Q: The target is nitrogen regulatory protein P-II from Bacteroidota: MKLLIVTAIAECRNVVGVVFERRGIRKYSIVPISGVSLEETRQLTDNWFGGPSGVDRFESVMLFCFTEEGIADAVLSELEHFNQEEKPDFPVRGLVLPVERSI

The starting minibinder is: GKVEVDVKIKVDMKNLSDKEKKIAEEKAKDAEKNLKKLAKRLLKRGKSEEEAKKKTAANAALILDHISGGKSDASVLITVGNHSIRLRHTAN

In silico complex, binder last:
Amino acid sequence: MKLLIVTAIAECRNVVGVVFERRGIRKYSIVPISGVSLEETRQLTDNWFGGPSGVDRFESVMLFCFTEEGIADAVLSELEHFNQEEKPDFPVRGLVLPVERSI
Amino acid sequence: GKVEVDVKIKVDMKNLSDKEKKIAEEKAKDAEKNLKKLAKRLLKRGKSEEEAKKKTAANAALILDHISGGKSDASVLITVGNHSIRLRHTAN
């Protein structure tokens, strides 16, 4: 079992949701987040914590689910492909973590 | 007096149940809102009207077929200033 986590600006949450659902993810959580950055020259492409803040505040979301490795890898590959092909100003970020224990 | 942004999604409802119609309407309204906000944010960050339109259209293309679960034709018209683009999804 893996924990799949994806972050995006709030305006792009529908893209991530569609990718999850297309890959068979039937249950996932969406959490509103805000990013804080203290660096004035922070590039817009680094949005792991909800994008640049302190100067401009970005509304972002974190989507997460528990799924199998194959599905998680497929989702990350599709989102990476989207970033590479469309070169969005606000790239989607994602990671996969092993689940050591669950109940 | 700034750049006009509009996003309009139309979904062919004839093959949808009453429940499915309600879901499709809610998804379309949510998508319109988020796509409009994306275009406005791109303009605020210095993108041209044409670039904002194109990048917004790329997002729209990924979500358009999902609005009705692929059961119905759908389209979106994106207008950013004097630039417009229409995308269509045909049901399978």
């Amino acid at each position: 079992m893996k924990l799949l986590i994806v972050t995006a600006i709030a305006e792009c949450r529908n893209v991530v949701g569609v990718v999850f659902e297309r890959r068979g993810i039937r249950k996932y959580s969406i959490v509103p987040i805000s990013g804080v950055s203290l660096e004035e020259t922070r590039q817009l492409t680094d949005n792991w914590f909800g994008g640049p803040s302190g100067v401009d505040r970005f509304e972002s979301v974190m989507l997460f689910c528990f799924t199998e490795e194959g599905i998680a890898d497929a989702v990350l590959s599709e989102l990476e492909h989207f970033n590479q092909e469309e070169k969005p100003d606000f790239p989607v970020r994602g990671l996969v973590l092993p689940v050591e224990r669950s109940i | 007096g700034k750049v006009e942004v509009d996003v309009k999604i139309k979904v062919d409802m004839k093959n949808l149940s009453d429940k499915e119609k309600k879901i499709a309407e809610e998804k379309a309204k949510d998508a319109e809102k988020n796509l409009k906000k994306l275009a406005k944010r791109l303009l605020k960050r210095g993108k041209s009207e044409e670039e904002a339109k194109k990048k917004t259209a790329a997002n729209a293309a990924l979500i358009l077929d999902h609005i009705s679960g692929g059961k119905s034709d759908a389209s979106v018209l994106i207008t950013v200033g004097n630039h417009s683009i229409r995308l269509r999804h045909t049901a399978n």

A: All structures and binding outcomes here are predictions from modelled complexes, not measurements.

Q: What affinity change is expected from Lys47Arg in the binder?

A: An increase, so this becomes the working design. Both side chains reach from a loop to form a salt bridge with the target's Asp89. Arginine's broad charged tip may pair better, though the contacts show no obvious gain.

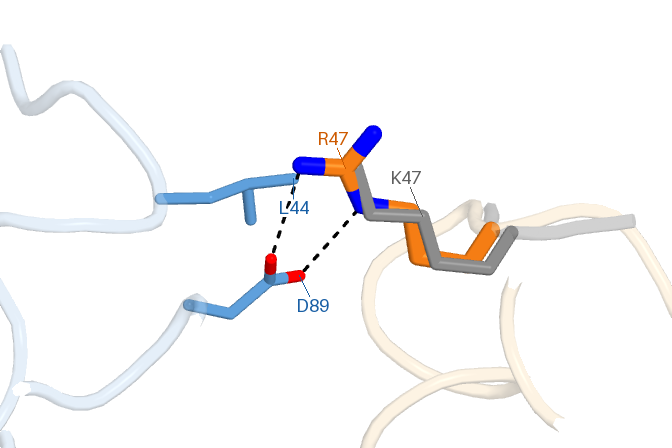
Lys47Arg near target Leu44 and Asp89, with the old side chain gray, the new one orange and target residues blue. Here and below, any dashes link polar atoms that lie close in one sampled model; only those that persist from model to model count as bonds in the text.

Q: Is predicted binding up, down or flat after Leu38Pro+Ala58Met?

A: Far down, and the model cannot place the binder reliably. Leu38, in the first helix, lay against target Glu11 and Cys12, and Ala58, in the second, against Glu86. Proline disrupts helices, making it the likelier cause, but neither swap is tested alone.

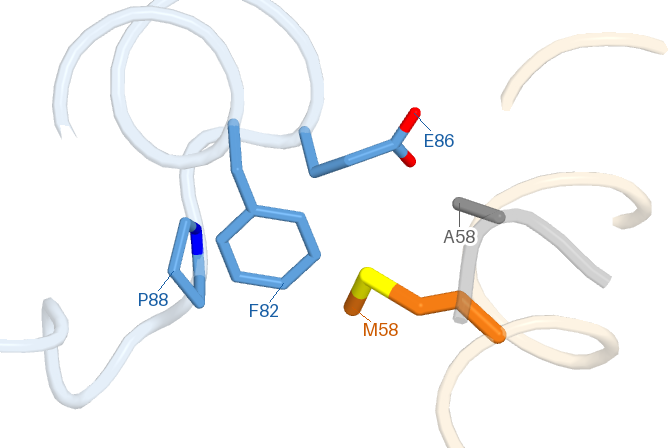
Ala58Met near target Phe82, Glu86 and Pro88.

Q: Is modelled binding impaired by Ala31Gly?

A: Yes, impaired. Either residue only grazes target Asn14, so contacts explain little. Glycine's flexibility may destabilize the first helix.

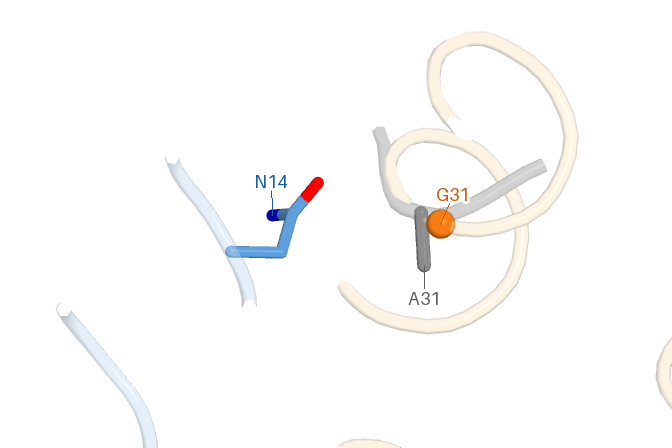
Ala31Gly beside target Asn14.

Q: Does Arg41Phe+Arg47Glu gain or lose predicted affinity against the working design?

A: It loses heavily, and no dependable complex emerges. Arg41 in the first helix paired with target Glu11 and touched Phe90, while Arg47 paired with Asp89. The swaps remove both positive charges and probably add repulsion at Asp89.

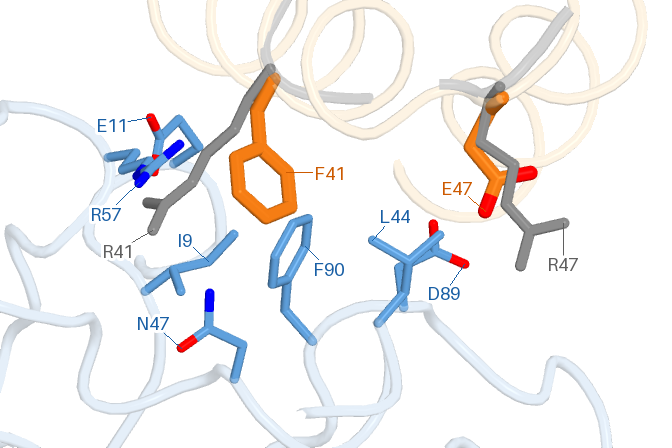
Arg41Phe+Arg47Glu laid onto the earlier design's pose, near target Glu11, Asp89 and Phe90.

Q: What does Lys27Arg+Leu62Val do to computed binding?

A: It becomes stronger, and both swaps join the working design. Position 27 keeps its salt bridge to target Glu21. In the second helix, Val62 retains leucine's contact with target Phe82, adds Val15 and makes a backbone hydrogen bond to Arg22. Binder Ile63 also reaches target Val18. A smaller side chain may let the helix settle closer, though the credit can't be divided.

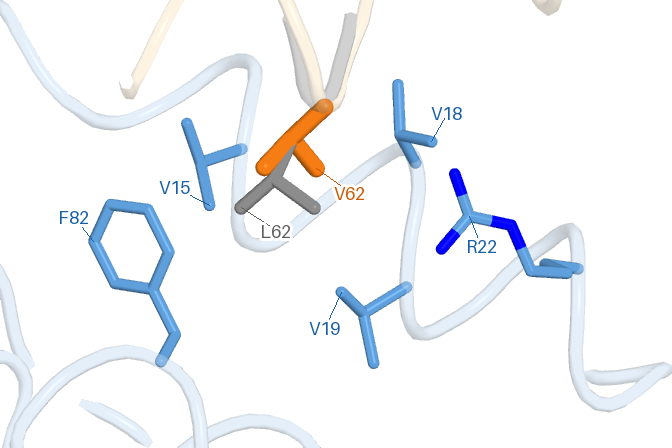
Leu62Val among target Val15, Val18, Arg22 and Phe82.

Q: Should Leu38Gln+Asn59Met weaken or strengthen binding?

A: It is predicted to weaken it greatly. Polar Gln38 keeps target Glu11 but loses Cys12, which Met59 picks up alongside the Val15 contact asparagine had. New contacts appear elsewhere, but binder Lys55 loses target Asp89 and binder Ala58 loses Glu86. The longer methionine may displace the second helix.

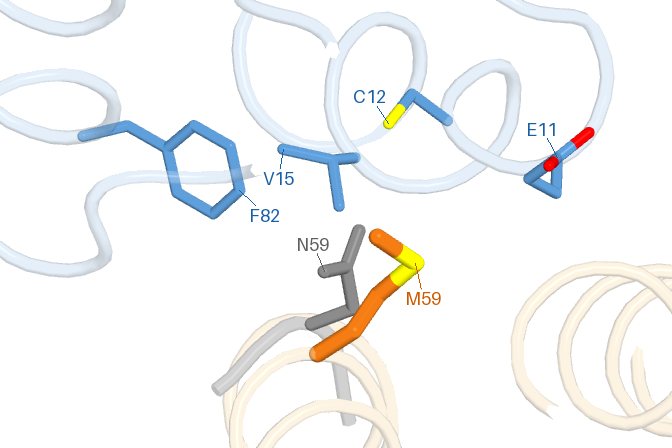
Asn59Met near target Glu11, Cys12, Val15 and Phe82.

Q: What is the expected affinity change for Arg41Ile+Ala58Met?

A: A decrease. Ile41 still touches target Glu11 and Phe90 but cannot form the salt bridge, and binder Leu38 loses Glu11. Met58 meets target Glu86 as alanine did. The missing charge is a plausible cause.

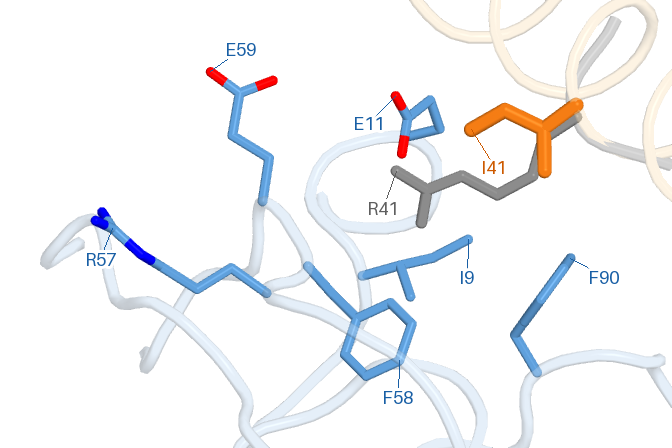
Arg41Ile near target Glu11, Phe58 and Phe90.

Q: Up, down or flat: modelled binding after Lys37Ile+Ile63Val?

A: Sharply down. Ile37 still rests on target Glu11, but without a complementary charge. The shorter Val63 keeps target Asn14 and Val15 and loses Val18. Either could matter, though such small contact changes don't fully explain the drop.

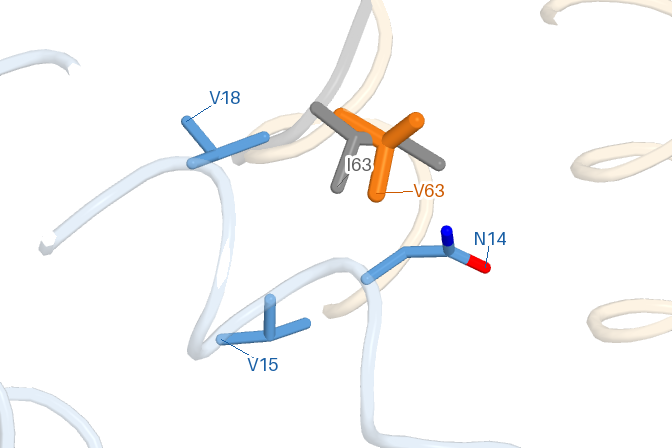
Ile63Val beside target Asn14, Val15 and Val18.

Q: Is predicted binding impaired by Asn59Leu+His66Phe?

A: Yes, severely, leaving the binder's placement uncertain. Asn59 sat against target Val15, while His66 touched Val18 and hydrogen-bonded to Glu21. Phenylalanine cannot make that bond, and leucine may fit poorly at 59.

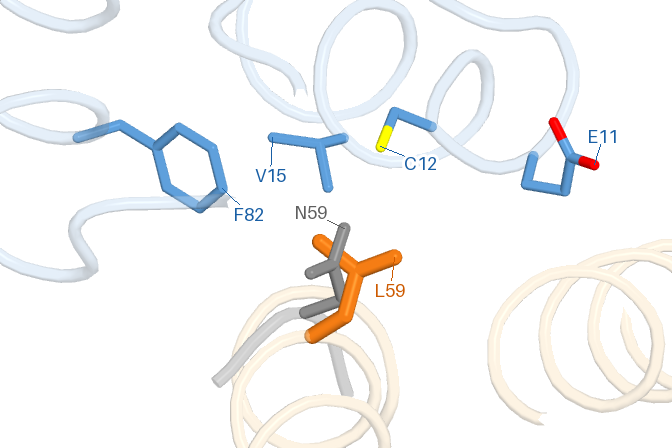
Asn59Leu near target Cys12, Val15 and Phe82.

Q: Does Arg41Tyr+Arg47Lys gain or lose computed affinity?

A: It loses a great deal. Tyr41 keeps target Phe90 and reaches Ile9 and Pro52, but gives up Glu11, as does binder Asn34. Lys47 still pairs with target Asp89, yet undoes an earlier favorable swap, so both changes probably contribute.

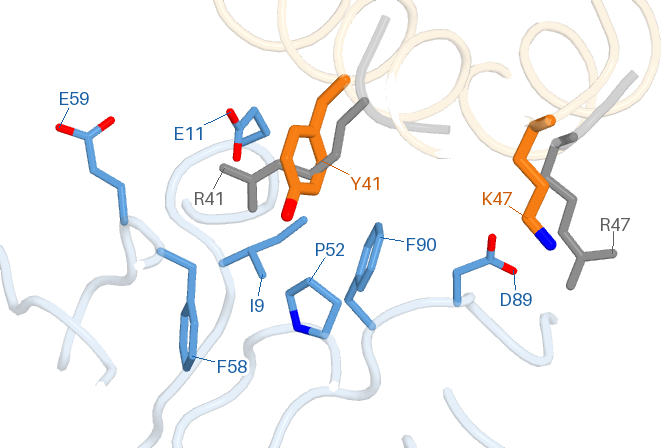
Arg41Tyr+Arg47Lys near target Ile9, Glu11, Pro52, Asp89 and Phe90.

Q: What consequence does Asp30Ala+Lys55His have for predicted binding?

A: It becomes much weaker, with no trustworthy arrangement of the complex. Asp30 made a salt bridge to target Arg13 and a hydrogen bond to Asn14. Lys55 paired with target Asp89 and bonded to the backbone of Lys87. Alanine and the shorter, mostly neutral histidine probably replace neither anchor.

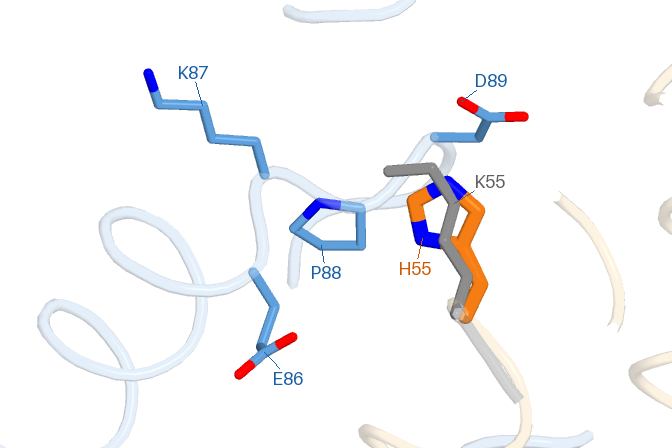
Lys55His near target Glu86, Lys87, Pro88 and Asp89.

Q: Does Leu42Met weaken or strengthen modelled binding?

A: It weakens it. Both residues lie against target Asp89. Binder Arg45 and Arg47 gain contacts, but two salt bridges disappear: binder Lys55 to target Asp89, and binder Asp65 to target Arg22. Methionine may subtly shift how the binder sits.

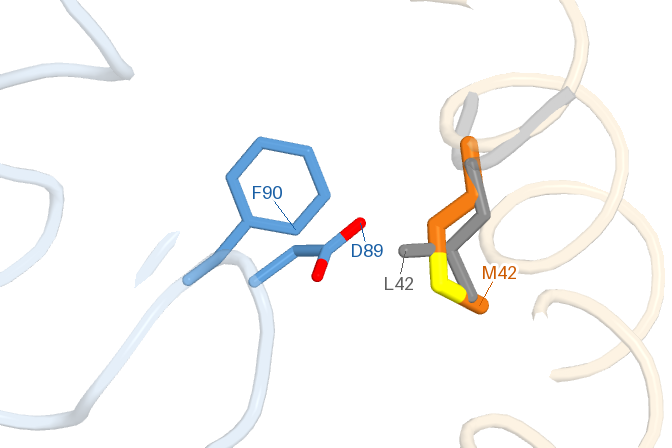
Leu42Met beside target Asp89 and Phe90.

Q: What affinity change is expected for Arg41Met?

A: A decrease. Methionine keeps contact with target Glu11 and Phe90 and adds Phe58, but the salt bridge is gone. This lone swap suggests that hydrophobic contact cannot replace arginine's charge, which fits the phenylalanine, isoleucine and tyrosine candidates too.

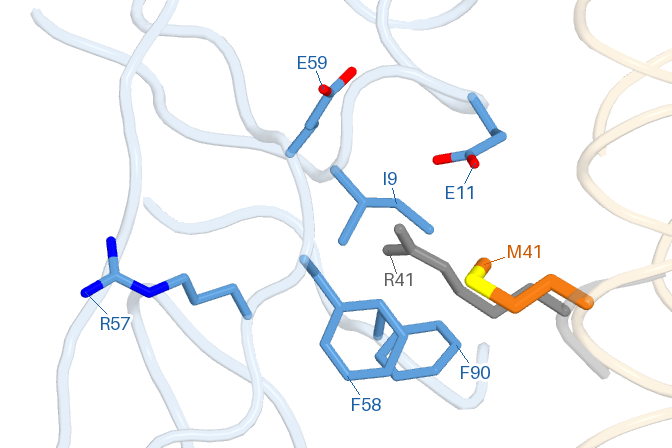
Arg41Met near target Glu11, Phe58 and Phe90.

Q: Where does predicted binding go after Glu4Pro+Arg27Glu: up, down or flat?

A: Up, and the working design takes both. Position 4, in a loop, has no lasting target contact either way. Glu27 trades a salt bridge with target Glu21 for a like charge nearby. Target Val18 passes from binder Ile63 to Val62, and binder Asp65 loses target Arg22. These contacts don't explain the gain, but the bridge at 27 appears dispensable.

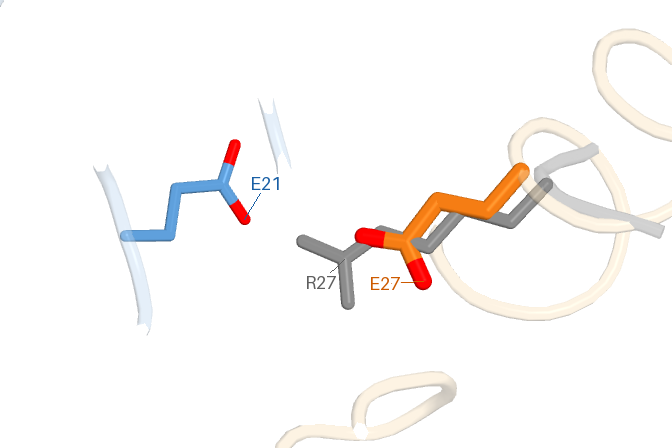
Arg27Glu beside target Glu21.

Q: Is computed binding impaired by Ala24Val?

A: No, it's about the same, and the working design keeps alanine. Neither residue at this first-helix position consistently touches the target, and a new contact between binder His66 and target Arg22 makes no evident difference.

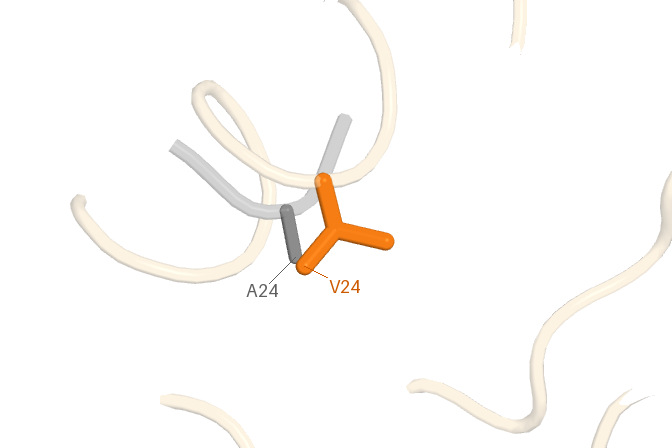
Ala24Val, with no target residue close enough to draw.

Q: Is Ala31Tyr+Lys55Val expected to gain or lose affinity?

A: To lose it, by a wide margin. Tyr31 presses on target Asn14, which alanine only brushed. Val55 drops away from the target, surrendering lysine's bonds to Asp89 and Lys87. Losing that anchor is a likely cause, though tyrosine may also crowd the interface.

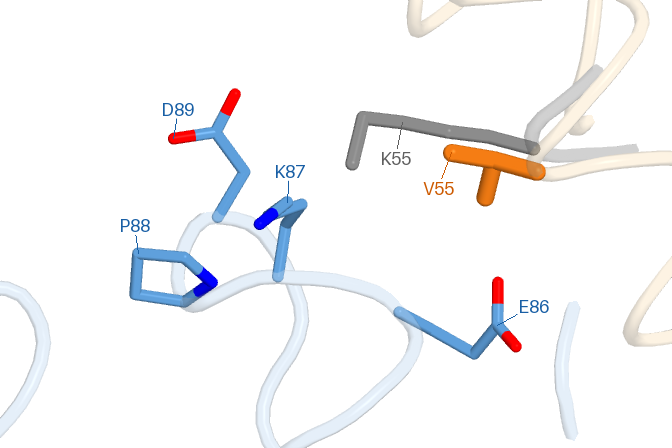
Lys55Val near target Glu86, Lys87, Pro88 and Asp89.

Q: How does Val62Asp affect predicted binding?

A: It becomes far weaker. Aspartate gains a salt bridge to target Arg22, but loses valine's backbone hydrogen bond and its contacts with Val15, Val18 and Phe82. A charge apparently suits this hydrophobic patch poorly, even with a partner nearby.

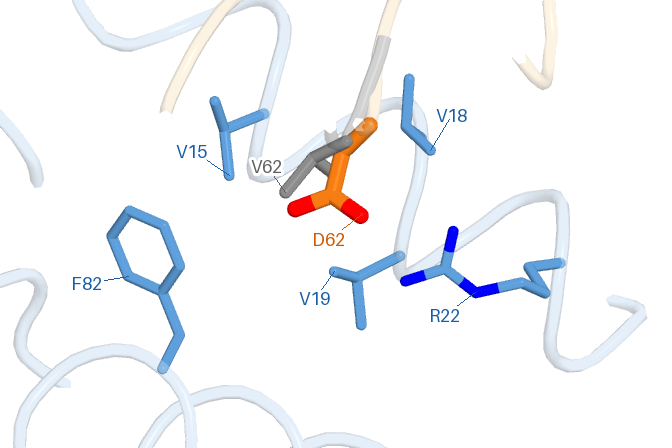
Val62Asp among target Val15, Val18, Arg22 and Phe82.

Q: Does Asn34Gly+Leu42Ala weaken or strengthen binding in the model?

A: It weakens it greatly, and the binder finds no convincing position. Asn34 touched target Glu11 and hydrogen-bonded to Asn14, while Leu42 leaned on Asp89. Trimming both probably removes support along the first helix, which glycine may also loosen.

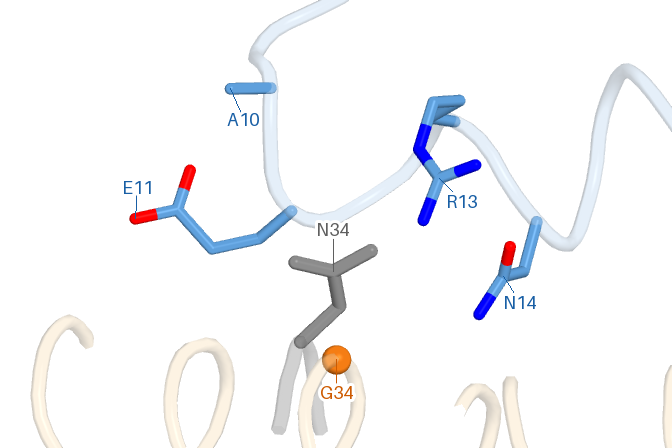
Asn34Gly near target Glu11, Arg13 and Asn14.

Q: Which design is best overall?

A: The one carrying Glu4Pro+Lys27Glu+Lys47Arg+Leu62Val relative to the start. It is predicted to bind far better, with a confidently modelled interface. Its sequence is: GKVPVDVKIKVDMKNLSDKEKKIAEEEAKDAEKNLKKLAKRLLKRGRSEEEAKKKTAANAAVILDHISGGKSDASVLITVGNHSIRLRHTAN

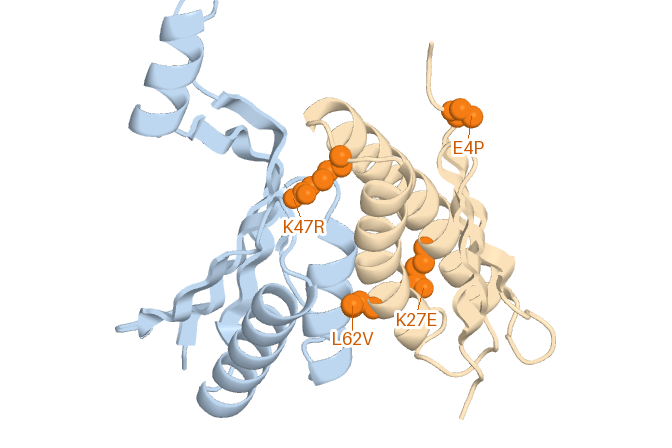
The whole final complex, with the target pale blue, the binder pale orange and side chains that differ from the start as orange spheres.

Q: What does this target want from a binder?

A: The predictions favor positive side chains at two acidic sites: binder Arg41 at target Glu11, and binder Arg47 and Lys55 at target Asp89, with Leu42 alongside. They also favor a compact hydrophobic residue at binder position 62, facing target Val15, Val18 and Phe82.

On weaker evidence from paired swaps, they favor keeping binder Asp30 and Asn34 as polar partners for target Arg13 and Asn14, and binder His66 for target Glu21. The same goes for the binder's close-fitting Lys37, Leu38, Asn59 and Ile63.

They disfavor uncharged replacements at 41 or 55, an acid at 47 or 62, and glycine or proline within the first helix. A new salt bridge or extra contact is no guarantee of better predicted binding, especially when it costs an existing anchor.